# Mutating a minibinder against oxalate decarboxylase OxdC

The target is oxalate decarboxylase OxdC, represented by this sequence: MKIDFDRIREAHLEGFKGGNGKLDTRNFVDDKVKIMYSTLRPGASSGLHTHEGNCEIVYVISGEATFHYDDEVEVVRIGQVHYCPEGHSHYMENLTDHDLVYLAIVPEHH

The starting minibinder has this sequence: GKSYAERFEEAMEQLEQLVFVAKQMDFSKEEARRQARAIIRDNGMEDDEPELMKLIEERIKELQ

Predicted starting complex, target first:
């Protein structure tokens, strides 16, 4: 099947999962997967969270993401992937003055 | 500028979308409340926040 994010209504969130600043997102969700096309505005962040019963895969389309992944800090750039396996914790920041655009995929582990 | 009726309709549309996204992304009730308050403020509907928050609480219960 094809997912066309242009046909999905954008949601505007502030302080996503206890973070700061603005996140805009277009989501496809079923019982197997969440697939999210998102923009994290300059200076914004998601909140720290642990993946249980799922994992998260983040592919950077534009900008750069700073991930706090367990005890590590990593910068993920265009064309690179951040992978947070089940049982691990992470949050993401946009420490730049440009939009961070990314595709996030959260497969459910049934 | 936008009329009261236009701001109210836009706020309600965004609050309905929030309810939908809250289910998709497994928001806690407290996260949904924070997002709802931000939507109300961003639409200039602060004077009606208590009433709008009451409506969104009813809708959050319907997600389950």
């Amino acid at each position: 099947m094809k997912i066309d994010f242009d046909r999905i209504r954008e949601a505007h969130l502030e302080g996503f999962k206890g973070g700061n600043g603005k996140l805009d997102t277009r989501n496809f969700v079923d019982d197997k997967v969440k697939i999210m096309y998102s923009t994290l505005r300059p200076g914004a962040s998601s909140g720290l969270h642990t993946h249980e019963g799922n994992c998260e895969i983040v592919y950077v389309i534009s900008g750069e993401a700073t991930f706090h992944y367990d005890d590590e800090v990593e910068v993920v750039r265009i064309g690179q992937v951040h992978y947070c396996p089940e049982g691990h914790s992470h949050y993401m920041e946009n420490l730049t003055d440009h939009d961070l655009v990314y595709l996030a995929i959260v497969p459910e582990h049934h | 500028g936008k009329s009261y009726a236009e701001r109210f309709e836009e706020a309600m549309e965004q609050l309905e979308q929030l309810v939908f996204v809250a289910k998709q992304m497994d928001f806690s009730k407290e996260e949904a409340r924070r997002q709802a308050r931000a939507i109300i403020r961003d639409n200039g509907m602060e004077d009606d926040e208590p009433e709008l928050m009451k409506l969104i609480e009813e809708r959050i219960k319907e997600l389950q």

All structures and effects on binding described here are computed, and none has been tested by experiment.

## Trial 1: E31Q

E31Q, in the binder's second helix, is predicted to weaken binding. Glutamine keeps the shape of glutamate but removes its charge. Neither version settles into a reliable pose on the target, so contacts cannot explain the difference. The starting design remains the current lead.

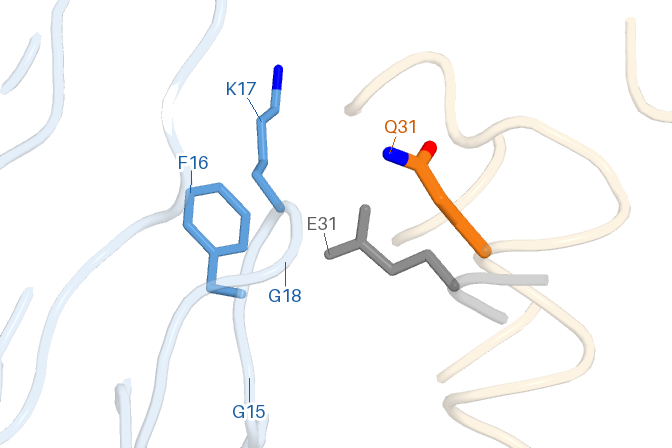
E31Q near target Gly15, Phe16, Lys17 and Gly18, with the old side chain in gray, the new one in orange and target residues in blue. Here and below, any dashes link polar atoms that lie close in one sampled model; only those that persist from model to model count as bonds in the text.

## Trial 2: F8M+Q17F

With F8M+Q17F, both in the first helix, the modelled interface improves greatly. A defined pose emerges in which binder Phe17 lies against target Arg9, Glu10 and Ala11, while binder Met8 makes no lasting contact. An aromatic ring can cover both alanine and the hydrocarbon stems of charged side chains. That makes Phe17 the likelier contributor, although the pair does not separate the two effects. Both mutations enter the current lead.

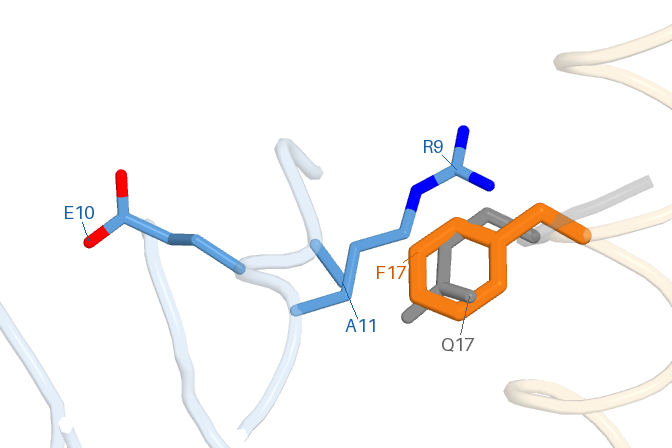
Q17F beside target Arg9, Glu10 and Ala11.

## Trial 3: F17E+K54R

F17E+K54R is predicted to be severely damaging. The binder loses its ring against target Arg9, Glu10 and Ala11, and its placement becomes uncertain. Binder Lys54, in the third helix, has no persistent target contact to lose, so suspicion falls mainly on the glutamate. The current lead is unchanged.

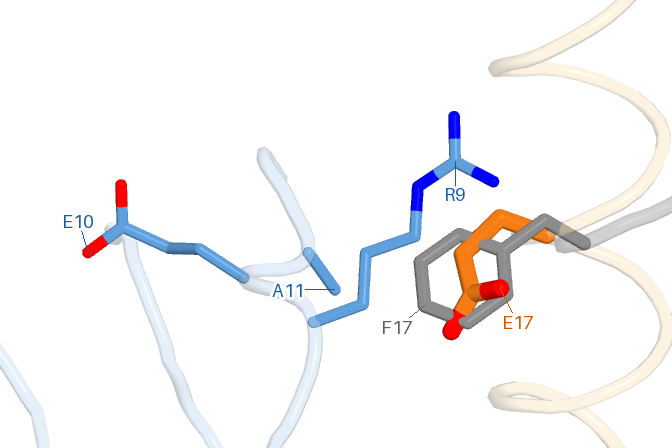
F17E with target Arg9, Glu10 and Ala11.

## Trial 4: F17L+F27D

F17L+F27D is predicted to impair binding greatly, leaving no dependable pose. In the current lead, binder Phe27 sits in the loop between the first two helices and rests on target Leu13 and Phe16. Aspartate brings a charge to that nonpolar patch, while leucine offers less surface than the ring at binder position 17. Either could be responsible, and neither is kept.

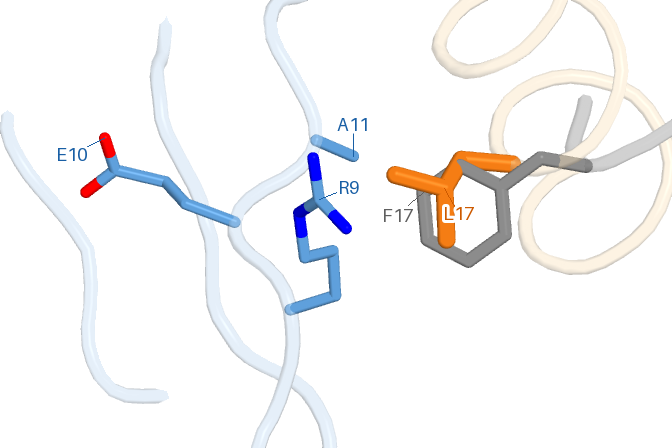
F17L next to target Arg9, Glu10 and Ala11.

## Trial 5: L18V+Q24N

The modelled interface deteriorates with L18V+Q24N, both in the first helix. Binder Gln24 hydrogen-bonds to target Asn27, including its backbone, and packs against target Val29. Asparagine, one carbon shorter, retains only the packing, which suggests that reach matters. Binder Met25 also loses target Leu13 and Thr25. Binder Val18 just grazes target Leu13, where Leu18 makes no regular contact. The pair is set aside.

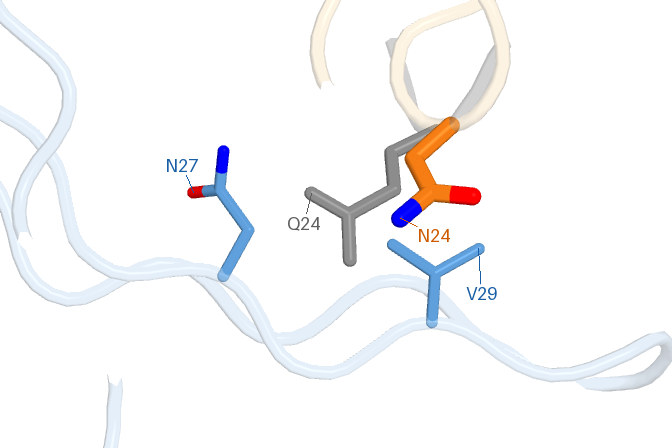
Q24N beside target Asn27 and Val29.

## Trial 6: Q14F+F27K

Q14F+F27K is predicted to weaken binding sharply, and the pose is no longer well defined. Binder Gln14, in the first helix, only brushes target Arg9. Lysine at binder position 27 replaces the ring on target Leu13 and Phe16 with a flexible, charged chain. That is a plausible cost, though the added bulk at binder position 14 may also interfere. The current lead stands.

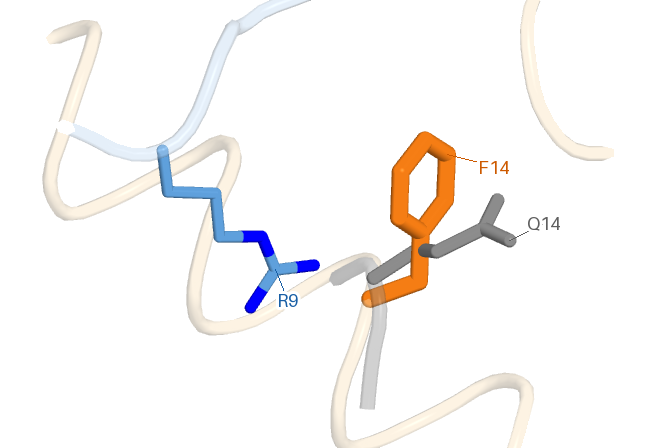
Q14F near target Arg9, with the variant superimposed on the earlier design's pose.

## Trial 7: L18Q+Q24P

L18Q+Q24P is predicted to be highly damaging, with no reliable placement of the binder. Proline cannot reproduce the hydrogen bonds from binder Gln24 to target Asn27, and its lack of a backbone NH may distort the first helix. Binder Leu18 has no stable target contact, but making it polar could disturb the binder's own packing. Both mutations are dropped.

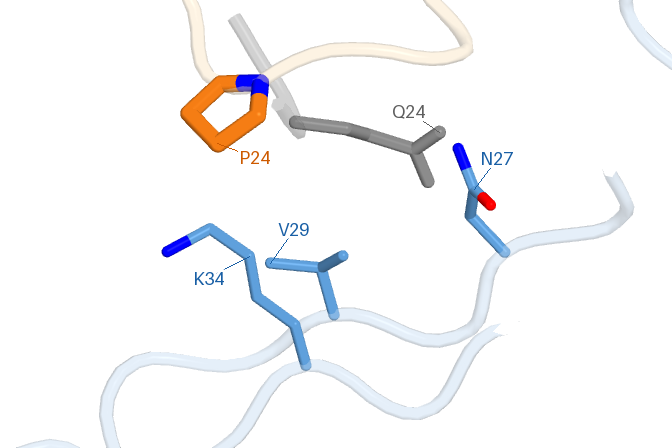
Q24P near target Asn27, Val29 and Lys34, with the variant overlaid on the earlier design's pose.

## Trial 8: M25F+F27V

With M25F+F27V, the modelled interface deteriorates badly and the pose becomes uncertain. Binder Met25, in the first helix, fits against target Leu13, Phe16, Thr25 and Asn27. A rigid ring may be unable to follow that surface as methionine does, while valine shortens the reach of binder position 27. Both new residues are hydrophobic, so nonpolar character alone appears insufficient. Neither is retained.

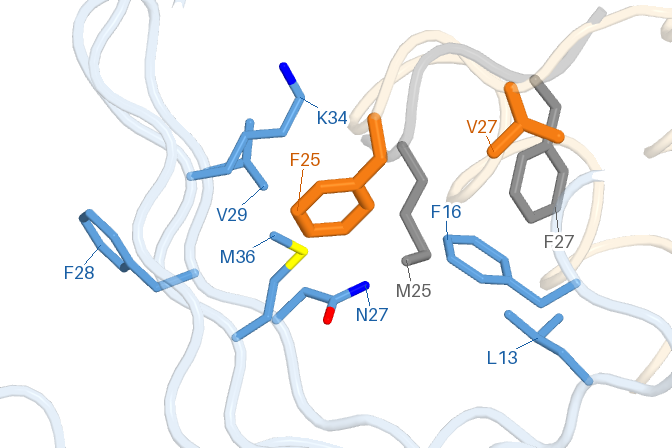
M25F+F27V among target Leu13, Phe16, Asn27, Phe28, Val29, Lys34 and Met36, with the variant placed on the earlier design's pose.

## Trial 9: E30A

E30A is predicted to be tolerated, leaving binding about the same. Position 30 in the binder's second helix makes no sustained target contact as either glutamate or alanine, so removing the charge has little to disturb. With no clear gain, the current lead keeps Glu30.

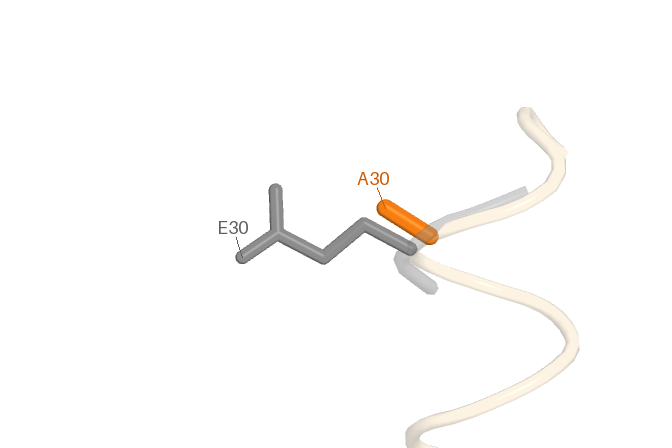
E30A, with no target residue close enough to be shown.

## Trial 10: F27I+E31Y

F27I+E31Y is predicted to impair binding substantially. Binder Ile27 holds on to target Phe16 but misses Leu13. Binder Glu31 hydrogen-bonds to the backbone of target Lys17, whereas Tyr31 bonds to the backbone of target Glu14 and lies against Gly15. Binder Gln35 also loses target Leu13. The new contacts apparently fail to repay these losses, even though binder Asp26 is no longer close to the like charge of target Glu108. The pair is not adopted.

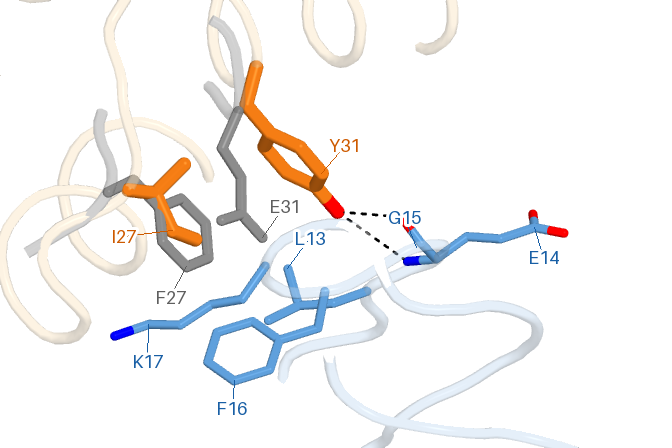
F27I+E31Y along target Leu13, Glu14, Gly15, Phe16 and Lys17.

## Trial 11: S28P+E57D

S28P+E57D is predicted to weaken binding greatly, and the binder loses its defined pose. Neither binder Ser28, in the loop, nor Glu57, in the third helix, touches the target consistently, so contacts do not explain this. Proline might reshape the loop, or aspartate might destabilize the helix. The current lead stays as it is.

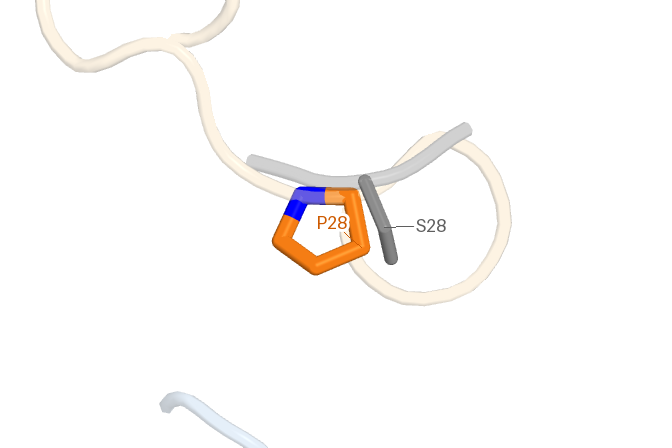
S28P, with the variant superimposed on the earlier design's pose and no target residue near enough to draw.

## Trial 12: E31L+A38E

E31L+A38E, both in the second helix, is predicted to be very damaging and yields no trustworthy pose. A leucine side chain cannot make the hydrogen bond from binder Glu31 to the backbone of target Lys17. Binder Ala38 has no steady contact, and glutamate adds both length and charge there. The two effects cannot be separated, and both mutations are discarded.

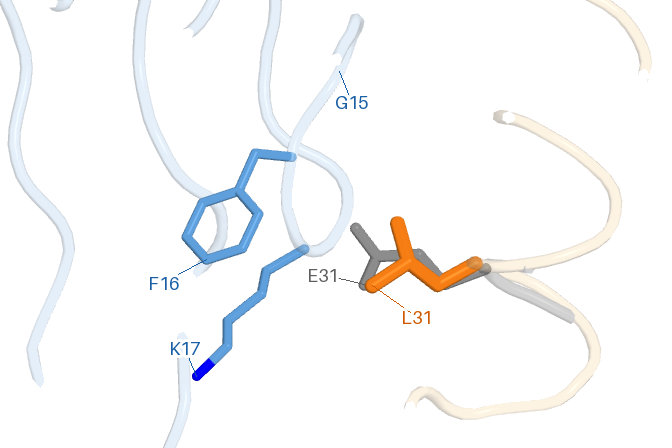
E31L near target Gly15, Phe16 and Lys17, with the variant overlaid on the earlier design's pose.

## Trial 13: A38V

A38V is predicted to strengthen binding. Binder Val38 packs against target Glu14, a contact that alanine does not maintain. Its two extra methyl groups probably close a small gap beside the glutamate's hydrocarbon stem. This proximity also suggests that Glu38 in the previous trial could have met a repelling charge. Val38 joins the current lead.

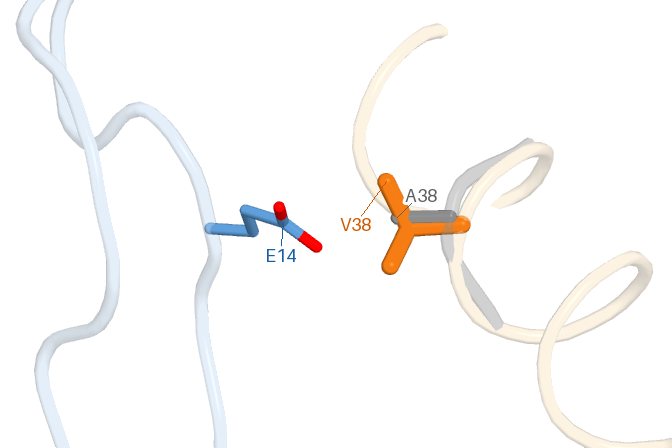
A38V beside target Glu14.

## Trial 14: Q35H

The modelled interface deteriorates markedly with Q35H, in the second helix. Like binder Gln35, histidine packs against target Leu13 and hydrogen-bonds to the backbone of Glu14, and it adds packing on Glu14. The losses appear elsewhere. Binder Met25 trades target Leu13 and Phe16 for Lys34 and Met36, and binder Gln24 loses a hydrogen bond to target Asn27. The ring seems to preserve local contacts by shifting the wider interface, and Gln35 is kept.

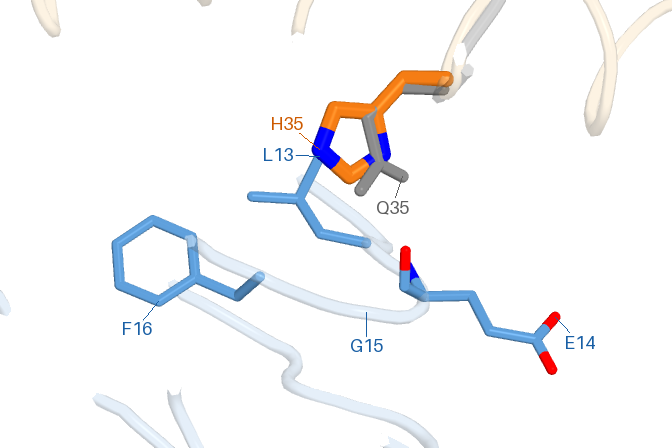
Q35H with target Leu13, Glu14, Gly15 and Phe16.

## Trial 15: F27S

F27S is predicted to impair binding. The small, polar serine in the binder's loop gives up the packing on target Leu13 and Phe16, and binder Met25 loses target Leu13 too. This single mutation supports a role for nonpolar bulk at binder position 27. Its cost is smaller than that of the earlier pairs involving this position, so their partner mutations may have mattered as well. The current lead is unchanged.

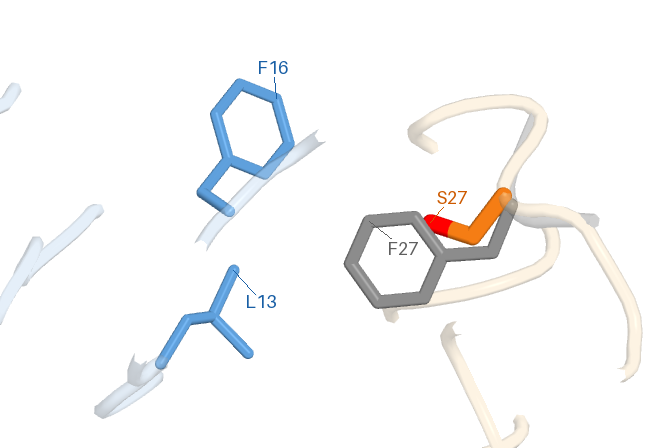
F27S near target Leu13 and Phe16.

## Trial 16: F17E

F17E alone is predicted to weaken binding drastically. Without the ring on target Arg9, Glu10 and Ala11, the binder has no dependable pose, so the earlier partner K54R is not needed for a large loss. Glutamate might seem a match for target Arg9, but it covers less nonpolar surface and could be repelled by target Glu10. Binder Phe17 stays.

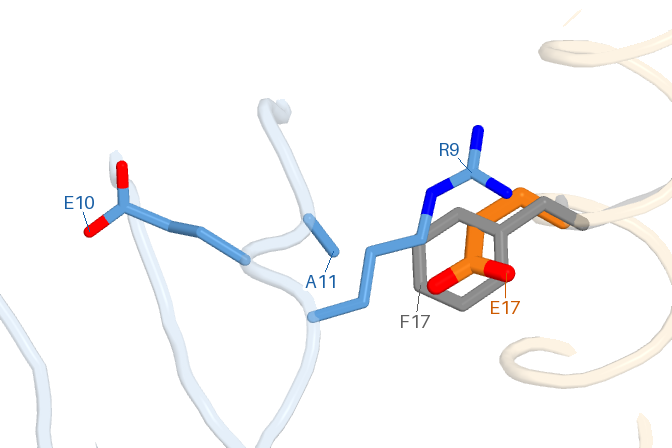
F17E near target Arg9, Glu10 and Ala11, with the variant placed on the earlier design's pose.

## Trial 17: Q24M+R41K

Q24M+R41K is predicted to be strongly damaging. Binder Met24 packs against target Asn27 and Val29 but lacks glutamine's hydrogen bonds, and binder Met25 loses target Leu13 and Thr25. In the second helix, binder Arg41 forms a salt bridge with target Glu14 that lysine fails to preserve, perhaps because it is shorter. Either loss of polar contacts could contribute, and neither mutation is carried forward.

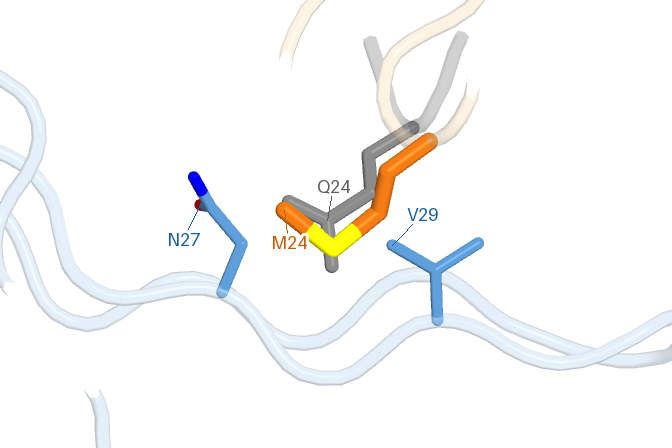
Q24M beside target Asn27 and Val29.

## Trial 18: E13D+F27L

E13D+F27L is predicted to be advantageous. In the first helix, binder Asp13 preserves the salt bridge that Glu13 makes with target Arg9. Binder Leu27 keeps target Phe16 and exchanges target Leu13 for Lys17. Leucine branches farther from the backbone than valine or isoleucine, which may suit this surface. The gain cannot be assigned to either mutation alone, and both enter the current lead.

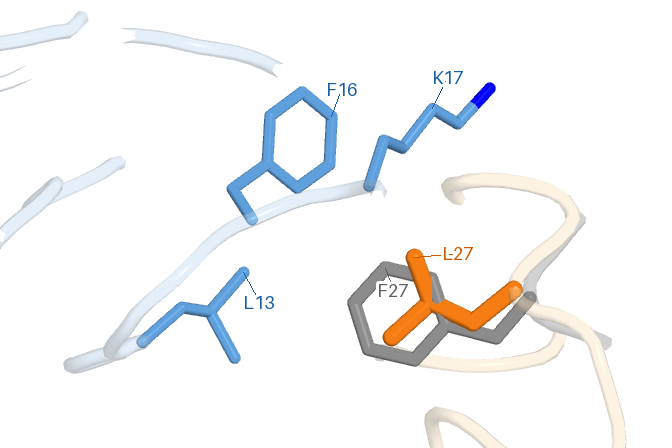
F27L with target Leu13, Phe16 and Lys17.

## Trial 19: F17M+E31D

With F17M+E31D, the modelled interface deteriorates greatly. Binder Met17 reaches target Arg9 and Ala11 but misses Glu10. Binder Asp31 keeps the hydrogen bond to the backbone of target Lys17 but loses the packing that Glu31 now makes on target Phe16. Both replacements seem to cover too little surface, and a new contact between binder Val21 and target Leu13 does not compensate. The pair is not kept.

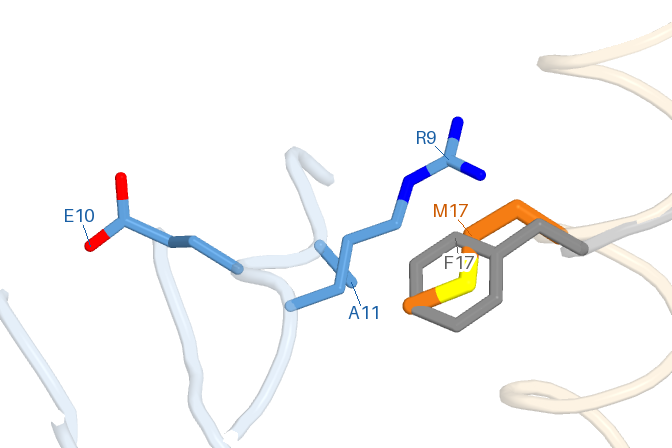
F17M beside target Arg9, Glu10 and Ala11.

## The final design

The best design comes from trial 18 and carries F8M+E13D+Q17F+F27L+A38V. It has a well-defined modelled interface and is predicted to bind far more strongly than the starting design.

Its sequence is: GKSYAERMEEAMDQLEFLVFVAKQMDLSKEEARRQARVIIRDNGMEDDEPELMKLIEERIKELQ

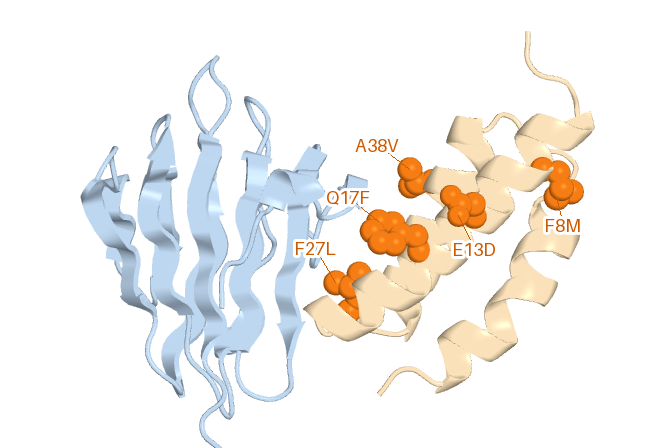
The final complex, with the target in pale blue, the binder in pale orange and side chains that differ from the start as orange spheres.

## What this target wants from a binder

In the binder's first helix, the predictions favor an aromatic ring at position 17, covering target Arg9, Glu10 and Ala11. It is flanked by an acid at 13, paired with target Arg9, and by Val21 on target Ala11. Binder Gln24 supplies an amide long enough to hydrogen-bond to target Asn27 while touching Val29, and the flexible binder Met25 fits against target Phe16, Thr25 and Asn27.

In the loop, the predictions favor leucine or phenylalanine at binder position 27, against target Phe16. Binder Asp26 adds a salt bridge to target Lys34.

The second helix combines packing with hydrogen bonds to the target's backbone: binder Glu31 bonds to target Lys17, binder Arg34 to target Glu14 and Gly15, and binder Gln35 to target Glu14. A small hydrophobic residue, valine, is favored at binder position 38. Binder Asp42 remains near the like charge of target Glu14, a possible liability that no trial examines.

The clearest substitutions to avoid in the binder are glutamate at 17, serine at 27 and histidine at 35, each predicted to weaken binding on its own. Paired mutations give less certain warnings against shortening the side chains at 24 and 31 or removing their hydrogen-bonding groups, placing a charge at 27 or 38, and introducing proline at 24 or 28.